# Substitutions in a nanobody against an ABC transporter subunit

The target is an ABC transporter ATP-binding protein from Bacillaceae, possibly a single domain: MITLKNISKVYKTKSTQFEAVQPTSITIQQGEIFGIIGFSGAGKSTLLRMINLIEPPTSGEVWFDGVELTDLKLKQLQQKRHEIGMIFQHFNLLLNKTVYGNIEFALKAAGVPKSERAERIHHILKVVELSDKVHHYPAQLSGGQKQRVAIARALVLNPKVLLCDEPTSALDPQTTENILEFLKSINEKLGVTLVIVTHEMEVVNTLCHRVAVMEKGAIQEELTLAQSPTATTSIGKLLIEHREKENRHKQYDIRLGGVIHV

The starting nanobody is: QVQLVESGGGLVQPGGSLRLSCAASGSISGILLMGWYRQAPGEQRESVASMDIDGDEEYADSVKGRFTISRDNAKNTVALQMNSLKPEDTAVYYCHAASLVFSGAFEYWGQGTQVTVSS

Predicted complex (target, then binder):
């Protein structure tokens, strides 16, 4: 689905250069939920944004669904970008537009005829369970509802991939759980490939099939979580410890709740 | 990125006219909505007029029939023609633009230009 071939990013100032992402190669499979974790400044968001070329790479190639995006002219790239949706930490909603208006913006950008928009918007609002909020403004919504509007706006064009840049960092724990379960559901039911940047171990342990640990602009290791891997980085070790503690807690709770002494 | 620079504000008598202008630069081809907001002292910022990529114009009820939004394609400017001005129109007027980048809306604001309507 997504192949990064020796992709890098260097930012230059008058007197200095900063290599935000060192040459990196990754393959992300169709239908997969792939995570990228690391500390602030590790290059995670830059790497994510190179996938859709919002941050053009300094070198290397980005391939999507067998097509090299880095070789496309702007007009061709804009057409391909409708197949790639993105979700931001702070929602990026238009505050003076309703829920309907915010989702309609995606359809306008894609050139969808005005006569087709209402049906698609009402359909996607049913999917994200916000049909009763269609005429509300973002100021009238909870953080979780705002994120569901952002997800609806991303999904309304039926993308193959959803890029998620810290999708739950601005949300409380219960709302985080609800959004993560929703993202998991759209992956399972719609087959949408998810690529998620986060620093939150709960996000990785709840959603991700594979995770890359990123430090100082480089991928240090990749872990396939179902294989009970041994981590080599400090973040990877914390992730595995968090996963193991969560599993022991669930086993202990099940044993106490389900054990009948006869 | 988009930069917006307003001009054309000033002092005018009731019943007079002003034309506000906003020059847009940068990645202007991705803009889906352009418009004008205003903020009077002690009030919240409110939408005055907007034009989307479909060519649809929206106006606040208080300015309908008096204000006209337009675009000058040769100069990459958006303008607000304000006729029959009232003291209630006194405010700082802000140029506004919105783009959609990968399902995220990005808003851009000018620095504002003062319009004062008084005798």
């Amino acid at each position: 689905m997504i192949t990064l071939k020796n992709i890098s990013k260097v930012y230059k100032t008058k007197s200095t250069q900063f290599e935000a992402v060192q040459p990196t190669s990754i393959t992300i499979q169709q239908g997969e939920i792939f995570g990228i974790i690391g500390f602030s400044g590790a290059g995670k968001s830059t790497l994510l944004r190179m996938i859709n070329l919002i941050e053009p790479p300094t070198s290397g190639e980005v391939w999507f669904d067998g097509v090299e995006l880095t070789d496309l002219k702007l007009k061709q790239l804009q057409q391909k970008r409708h197949e790639i949706g993105m979700i931001f930490q702070h929602f990026n909603l238009l505050l003076n537009k309703t829920v309907y208006g915010n989702i309609e913006f995606a359809l306008k950008a894609a050139g969808v005829p005005k006569s087709e928009r209402a049906e698609r918007i009402h359909h996607i609002l049913k999917v994200v369970e916000l049909s009763d909020k269609v005429h509300h403004y973002p100021a009238q919504l909870s953080g979780g509802q705002k994120q569901r509007v952002a997800i609806a706006r991303a999904l309304v064009l039926n993308p193959k991939v959803l890029l998620c840049d810290e999708p739950t960092s601005a949300l409380d724990p219960q709302t985080t759980e609800n959004i993560l379960e929703f993202l998991k559901s759209i992956n399972e039911k719609l087959g949408v490939t998810l690529v998620i940047v986060t620093h939150e171990m709960e996000v990785v342990n709840t959603l991700c099939h594979r995770v890359a640990v990123m430090e100082k602009g480089a991928i240090q290791e990749e872990l396939t979580l179902a294989q009970s891997p041994t981590a080599t980085t400090s973040i990877g070790k914390l992730l595995i410890e968090h996963r193991e503690k969560e599993n022991r807690h669930k086993q202990y709770d099940i044993r106490l709740g389900g054990v009948i002494h006869v | 990125q988009v930069q917006l620079v307003e001009s054309g504000g000033g002092l005018v008598q009731p019943g007079g006219s002003l034309r506000l202008s906003c020059a847009a630069s940068g990645s202007i081809s991705g803009i889906l909505l352009m418009g004008w907001y205003r903020q009077a002292p002690g009030e919240q910022r409110e939408s005055v007029a907007s034009m989307d990529i479909d060519g649809d114009e929206e106006y606040a009820d208080s300015v309908k029939g008096r204000f006209t939004i337009s675009r000058d394609n040769a100069k990459n400017t958006v303008a607000l023609q304000m006729n029959s001005l009232k003291p209630e129109d006194t405010a700082v007027y802000y140029c506004h633009a919105a783009s959609l980048v990968f399902s995220g809306a990005f808003e851009y604001w000018g620095q504002g230009t003062q319009v004062t309507v008084s005798s």

The site combines a helical face carrying the target's Phe105, Lys108, Ala109, Lys114 and Arg117, a strand at Ile84–Met86, and loops including Asn92 and Leu94. Numbering is sequential along each chain, without an antibody scheme. All structures and binding outcomes here are computed, not measured. Each variant is compared with the baseline, the best design so far.

## S103W

The binder's Ser103, in CDR3, packs against the target's Ala154 and makes a backbone hydrogen bond to Arg153. Tryptophan comes out behind in the prediction. It reaches the target's His82, Ile84–Met86, Ala106 and Leu157, but the binder's Phe102 loses its backbone bond to Met86 and Phe106 leaves Phe88. The bulk probably displaces its loop neighbours.

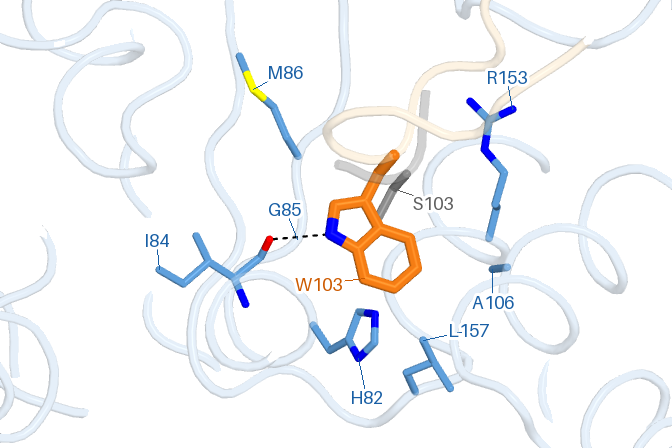
S103W near the target's Ile84–Met86 and Arg153, with the old side chain gray, the new one orange and target residues blue. Dashes in these pictures mark polar contacts in a single prediction; only those that persist from model to model count as bonds in the text.

## A98L

Ala98 in CDR3 rests on the target's Phe105. Leucine is predicted to be harmful. It adds contact with the target's Leu94, but the binder's Val101 leaves Ile54 and Ala105 loses its backbone bond to Asn92, suggesting too little room.

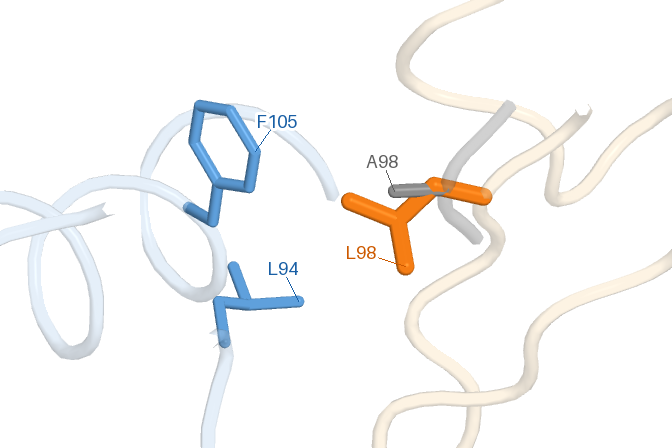
A98L with the target's Leu94 and Phe105.

## D52G

In CDR2, Asp52 forms a salt bridge with the target's Lys108. The glycine variant falls far behind in the prediction. Glycine makes no lasting contact, and the binder's Asp56 switches from Lys114 to Lys108, apparently a poor replacement for having both lysines paired.

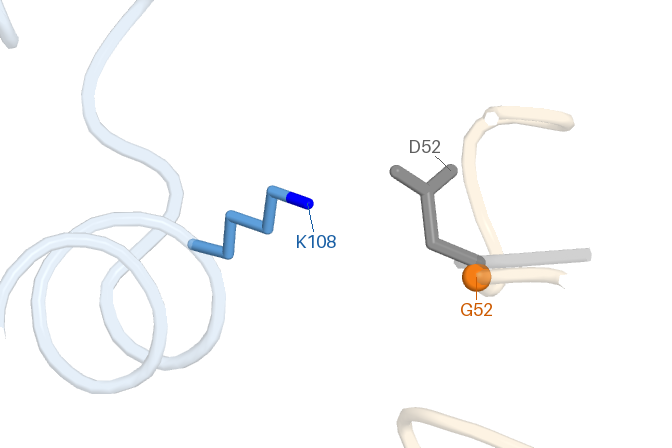
D52G with the target's Lys108.

## L100F

Leu100 in CDR3 lies against the target's Phe105, Ala106, Ala109 and Arg153. Phenylalanine comes out ahead in the prediction and joins the baseline. It touches the same residues, so its broad ring probably fills this largely nonpolar patch better. The binder's Leu32 and Ser103 gain packing, while Val101 leaves Ile54 and Phe102 loses its bond to Met86.

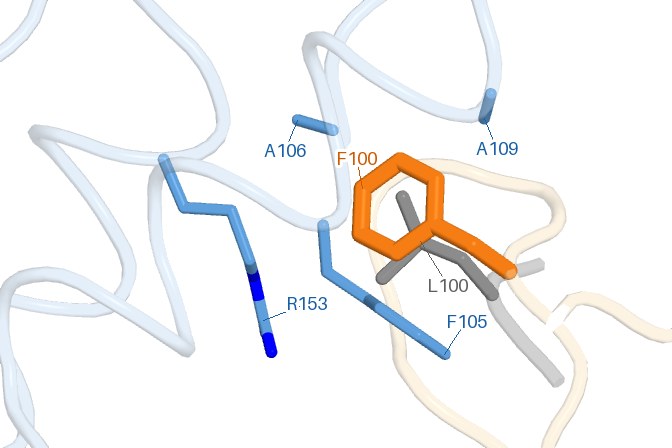
L100F with the target's Phe105, Ala106, Ala109 and Arg153.

## D52N

Here the binder's Asp52, paired with the target's Lys108, becomes asparagine. This is predicted to be very harmful, and the complex can no longer be modelled with confidence. Asparagine is similar in size but neutral, so together with glycine it points to a need for negative charge.

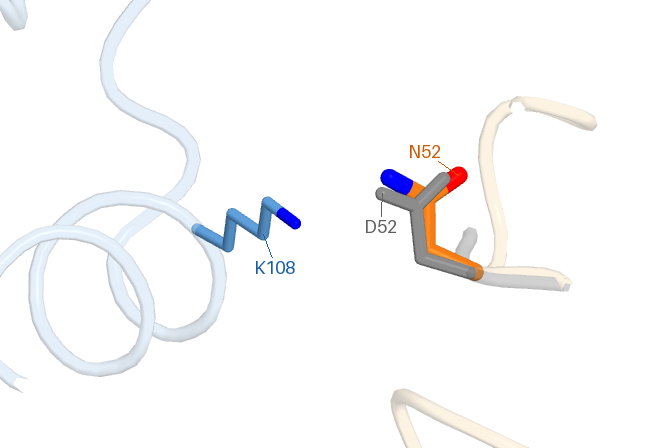
D52N laid onto the earlier design's pose, with the target's Lys108.

## S103R

The binder's Ser103 now touches the target's Gly85, Met86 and Ala154, with hydrogen bonds to Met86 and Arg153. Arginine comes out far behind in the prediction. It bonds to the backbone of His82 and Ala154 instead and packs against Gly85 and Leu157. Like tryptophan it may be too large, and its charge may be unwelcome near Arg153.

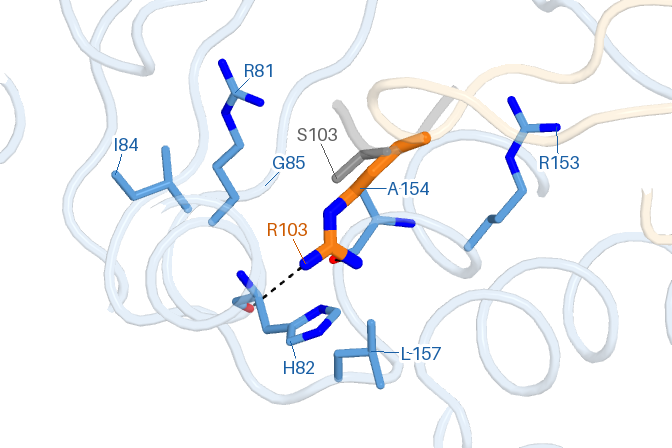
S103R with the target's His82, Gly85, Arg153, Ala154 and Leu157.

## A98Y

Tyrosine replaces the binder's Ala98, which touches the target's Phe105. The prediction puts it far behind. The ring meets Leu94 rather than Phe105, and the binder's Ser103 lets go of Met86. As with leucine, crowding is the likely cause.

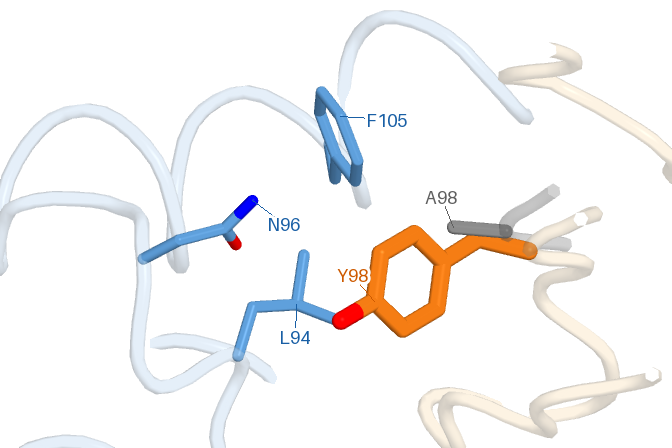
A98Y with the target's Leu94, Asn96 and Phe105.

## G104S

Gly104 in CDR3 only grazes the target's Phe88, Asn92 and Arg153. Serine is predicted to be harmless. It packs against Phe88 and hydrogen-bonds to Asn92, but these additions bring no clear benefit, and glycine stays.

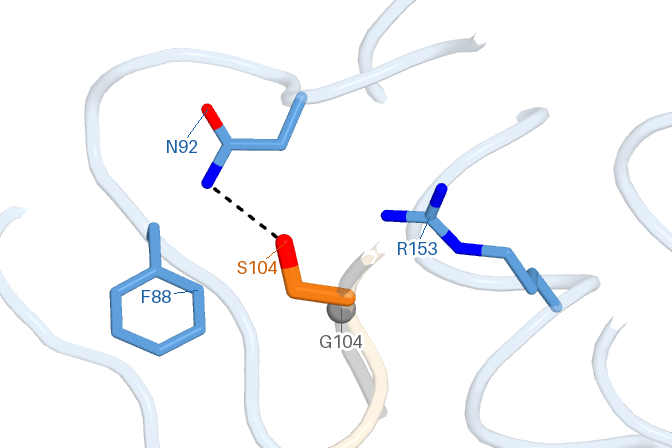
G104S with the target's Phe88, Asn92 and Arg153.

## A105L

The binder's Ala105, in CDR3, contacts the target's Leu94. Leucine comes out about level in the prediction and is not kept. It spreads across the target's Asn92–Leu94 and Phe105, with a backbone bond to Asn92. Meanwhile the binder's Ser103 trades its bonds to Met86 and Arg153 for one to Ile84, so gains and losses may cancel.

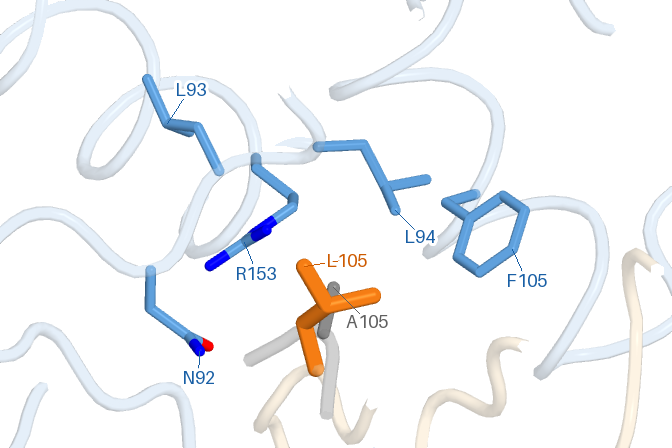
A105L with the target's Asn92, Leu93, Leu94 and Phe105.

## D54H

Asp54 in CDR2 makes a salt bridge with the target's Arg117. Histidine is predicted to be harmful. It bonds to the backbone of Lys108, but the Arg117 bridge disappears, as does that between the binder's Asp56 and Lys114. A mostly neutral ring seems less suited to this basic patch.

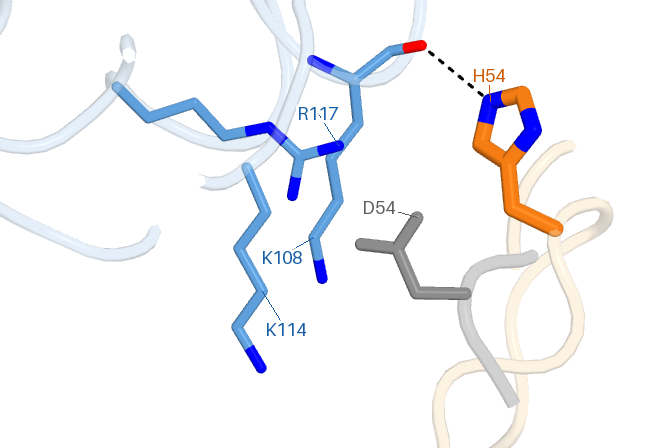
D54H with the target's Lys108, Lys114 and Arg117.

## F100W

The binder's Phe100 covers the target's Phe105, Ala106, Ala109 and Arg153. Tryptophan makes little predicted difference, so phenylalanine remains. The larger ring has the same partners, while the binder's Leu33 slips off Phe105. Phenylalanine may already fill the useful space.

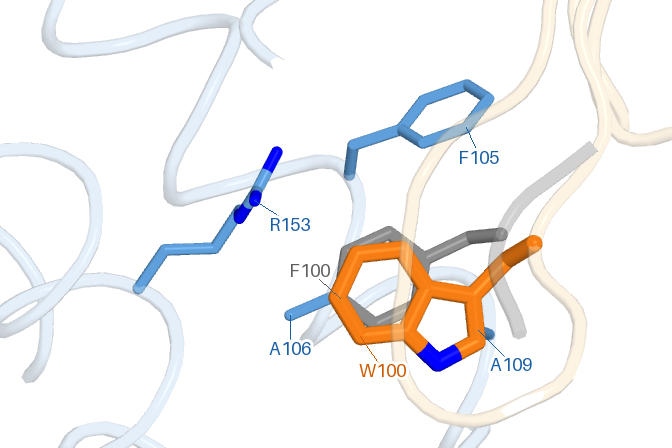
F100W with the target's Phe105, Ala106, Ala109 and Arg153.

## S99T

Ser99 in CDR3 just brushes the target's Phe105. Threonine is predicted to be harmless, but is not adopted. Its contact is equally faint, which probably explains the lack of effect.

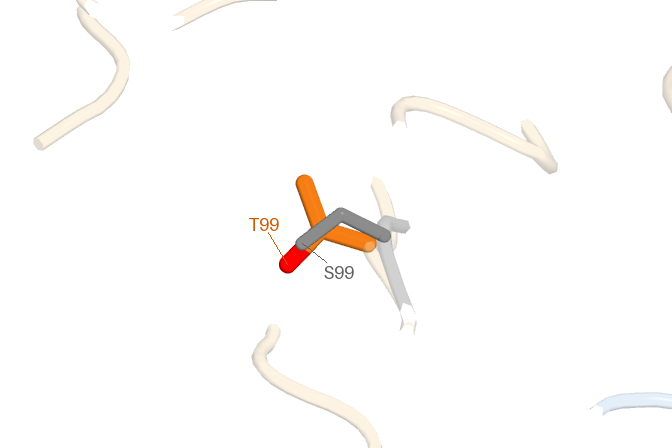
S99T, with no target residue close enough to draw.

## A105V

Valine replaces the binder's Ala105, which sits against the target's Leu94. This is predicted to be helpful, and the baseline becomes L100F+A105V. Valine keeps Leu94, reaches the target's Phe105 and makes a backbone bond to Asn92. Leucine does these things too, with the same bond changes at the binder's Ser103, so the contacts don't explain valine's advantage. Its compact, branched shape may fit more comfortably.

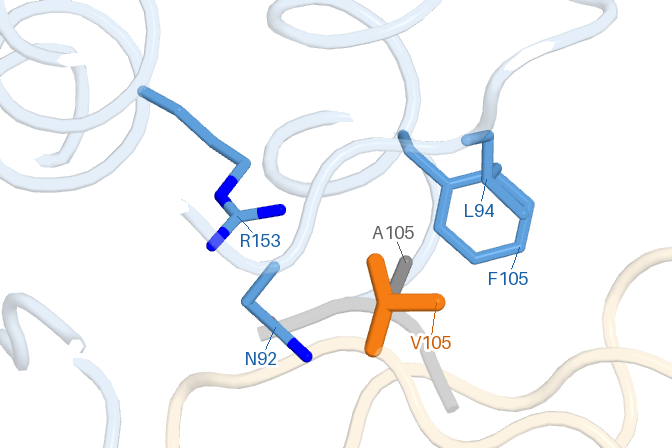
A105V with the target's Asn92, Leu94 and Phe105.

## V105W

The binder's Val105 bonds to the target's Asn92 and packs against Leu94 and Phe105. Tryptophan lands far behind in the prediction. It retains those contacts, but the binder's Leu33 and Ala98 both lose the target's Phe105, and Leu32 leaves Lys108. The large ring probably pries the surrounding packing apart.

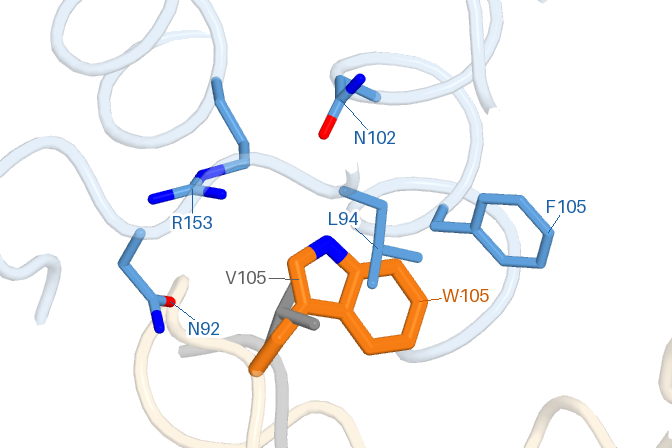
V105W with the target's Asn92, Leu94, Asn102 and Phe105.

## The best design

L100F+A105V comes out far ahead of the start in the prediction, with a confidently modelled interface: QVQLVESGGGLVQPGGSLRLSCAASGSISGILLMGWYRQAPGEQRESVASMDIDGDEEYADSVKGRFTISRDNAKNTVALQMNSLKPEDTAVYYCHAASFVFSGVFEYWGQGTQVTVSS

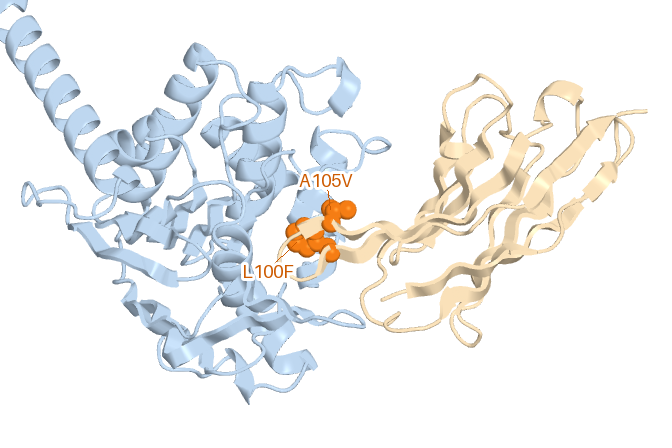
The final complex, with the target pale blue, the binder pale orange and the side chains changed by L100F+A105V as orange spheres.

## What this target wants

The predictions favor close nonpolar packing around the target's Phe105, supplied by the binder's Leu32, Leu33, Ala98, Phe100 and Val105. Position 100 does best with an aromatic ring, though tryptophan adds nothing over phenylalanine. Position 105 prefers compact valine, with leucine no better than alanine.

They also favor acids in CDR2: Asp52 facing the target's Lys108 and Asp54 facing Arg117. The binder's Asp56 and Glu58 pair with Lys114 and Lys97, although neither is tested by substitution.

Positions 99 and 104 tolerate the small changes tried. The predictions argue against removing the charge at 52 or 54, enlarging Ala98 or Ser103, and placing tryptophan at 105, even when the bigger side chain finds new contacts.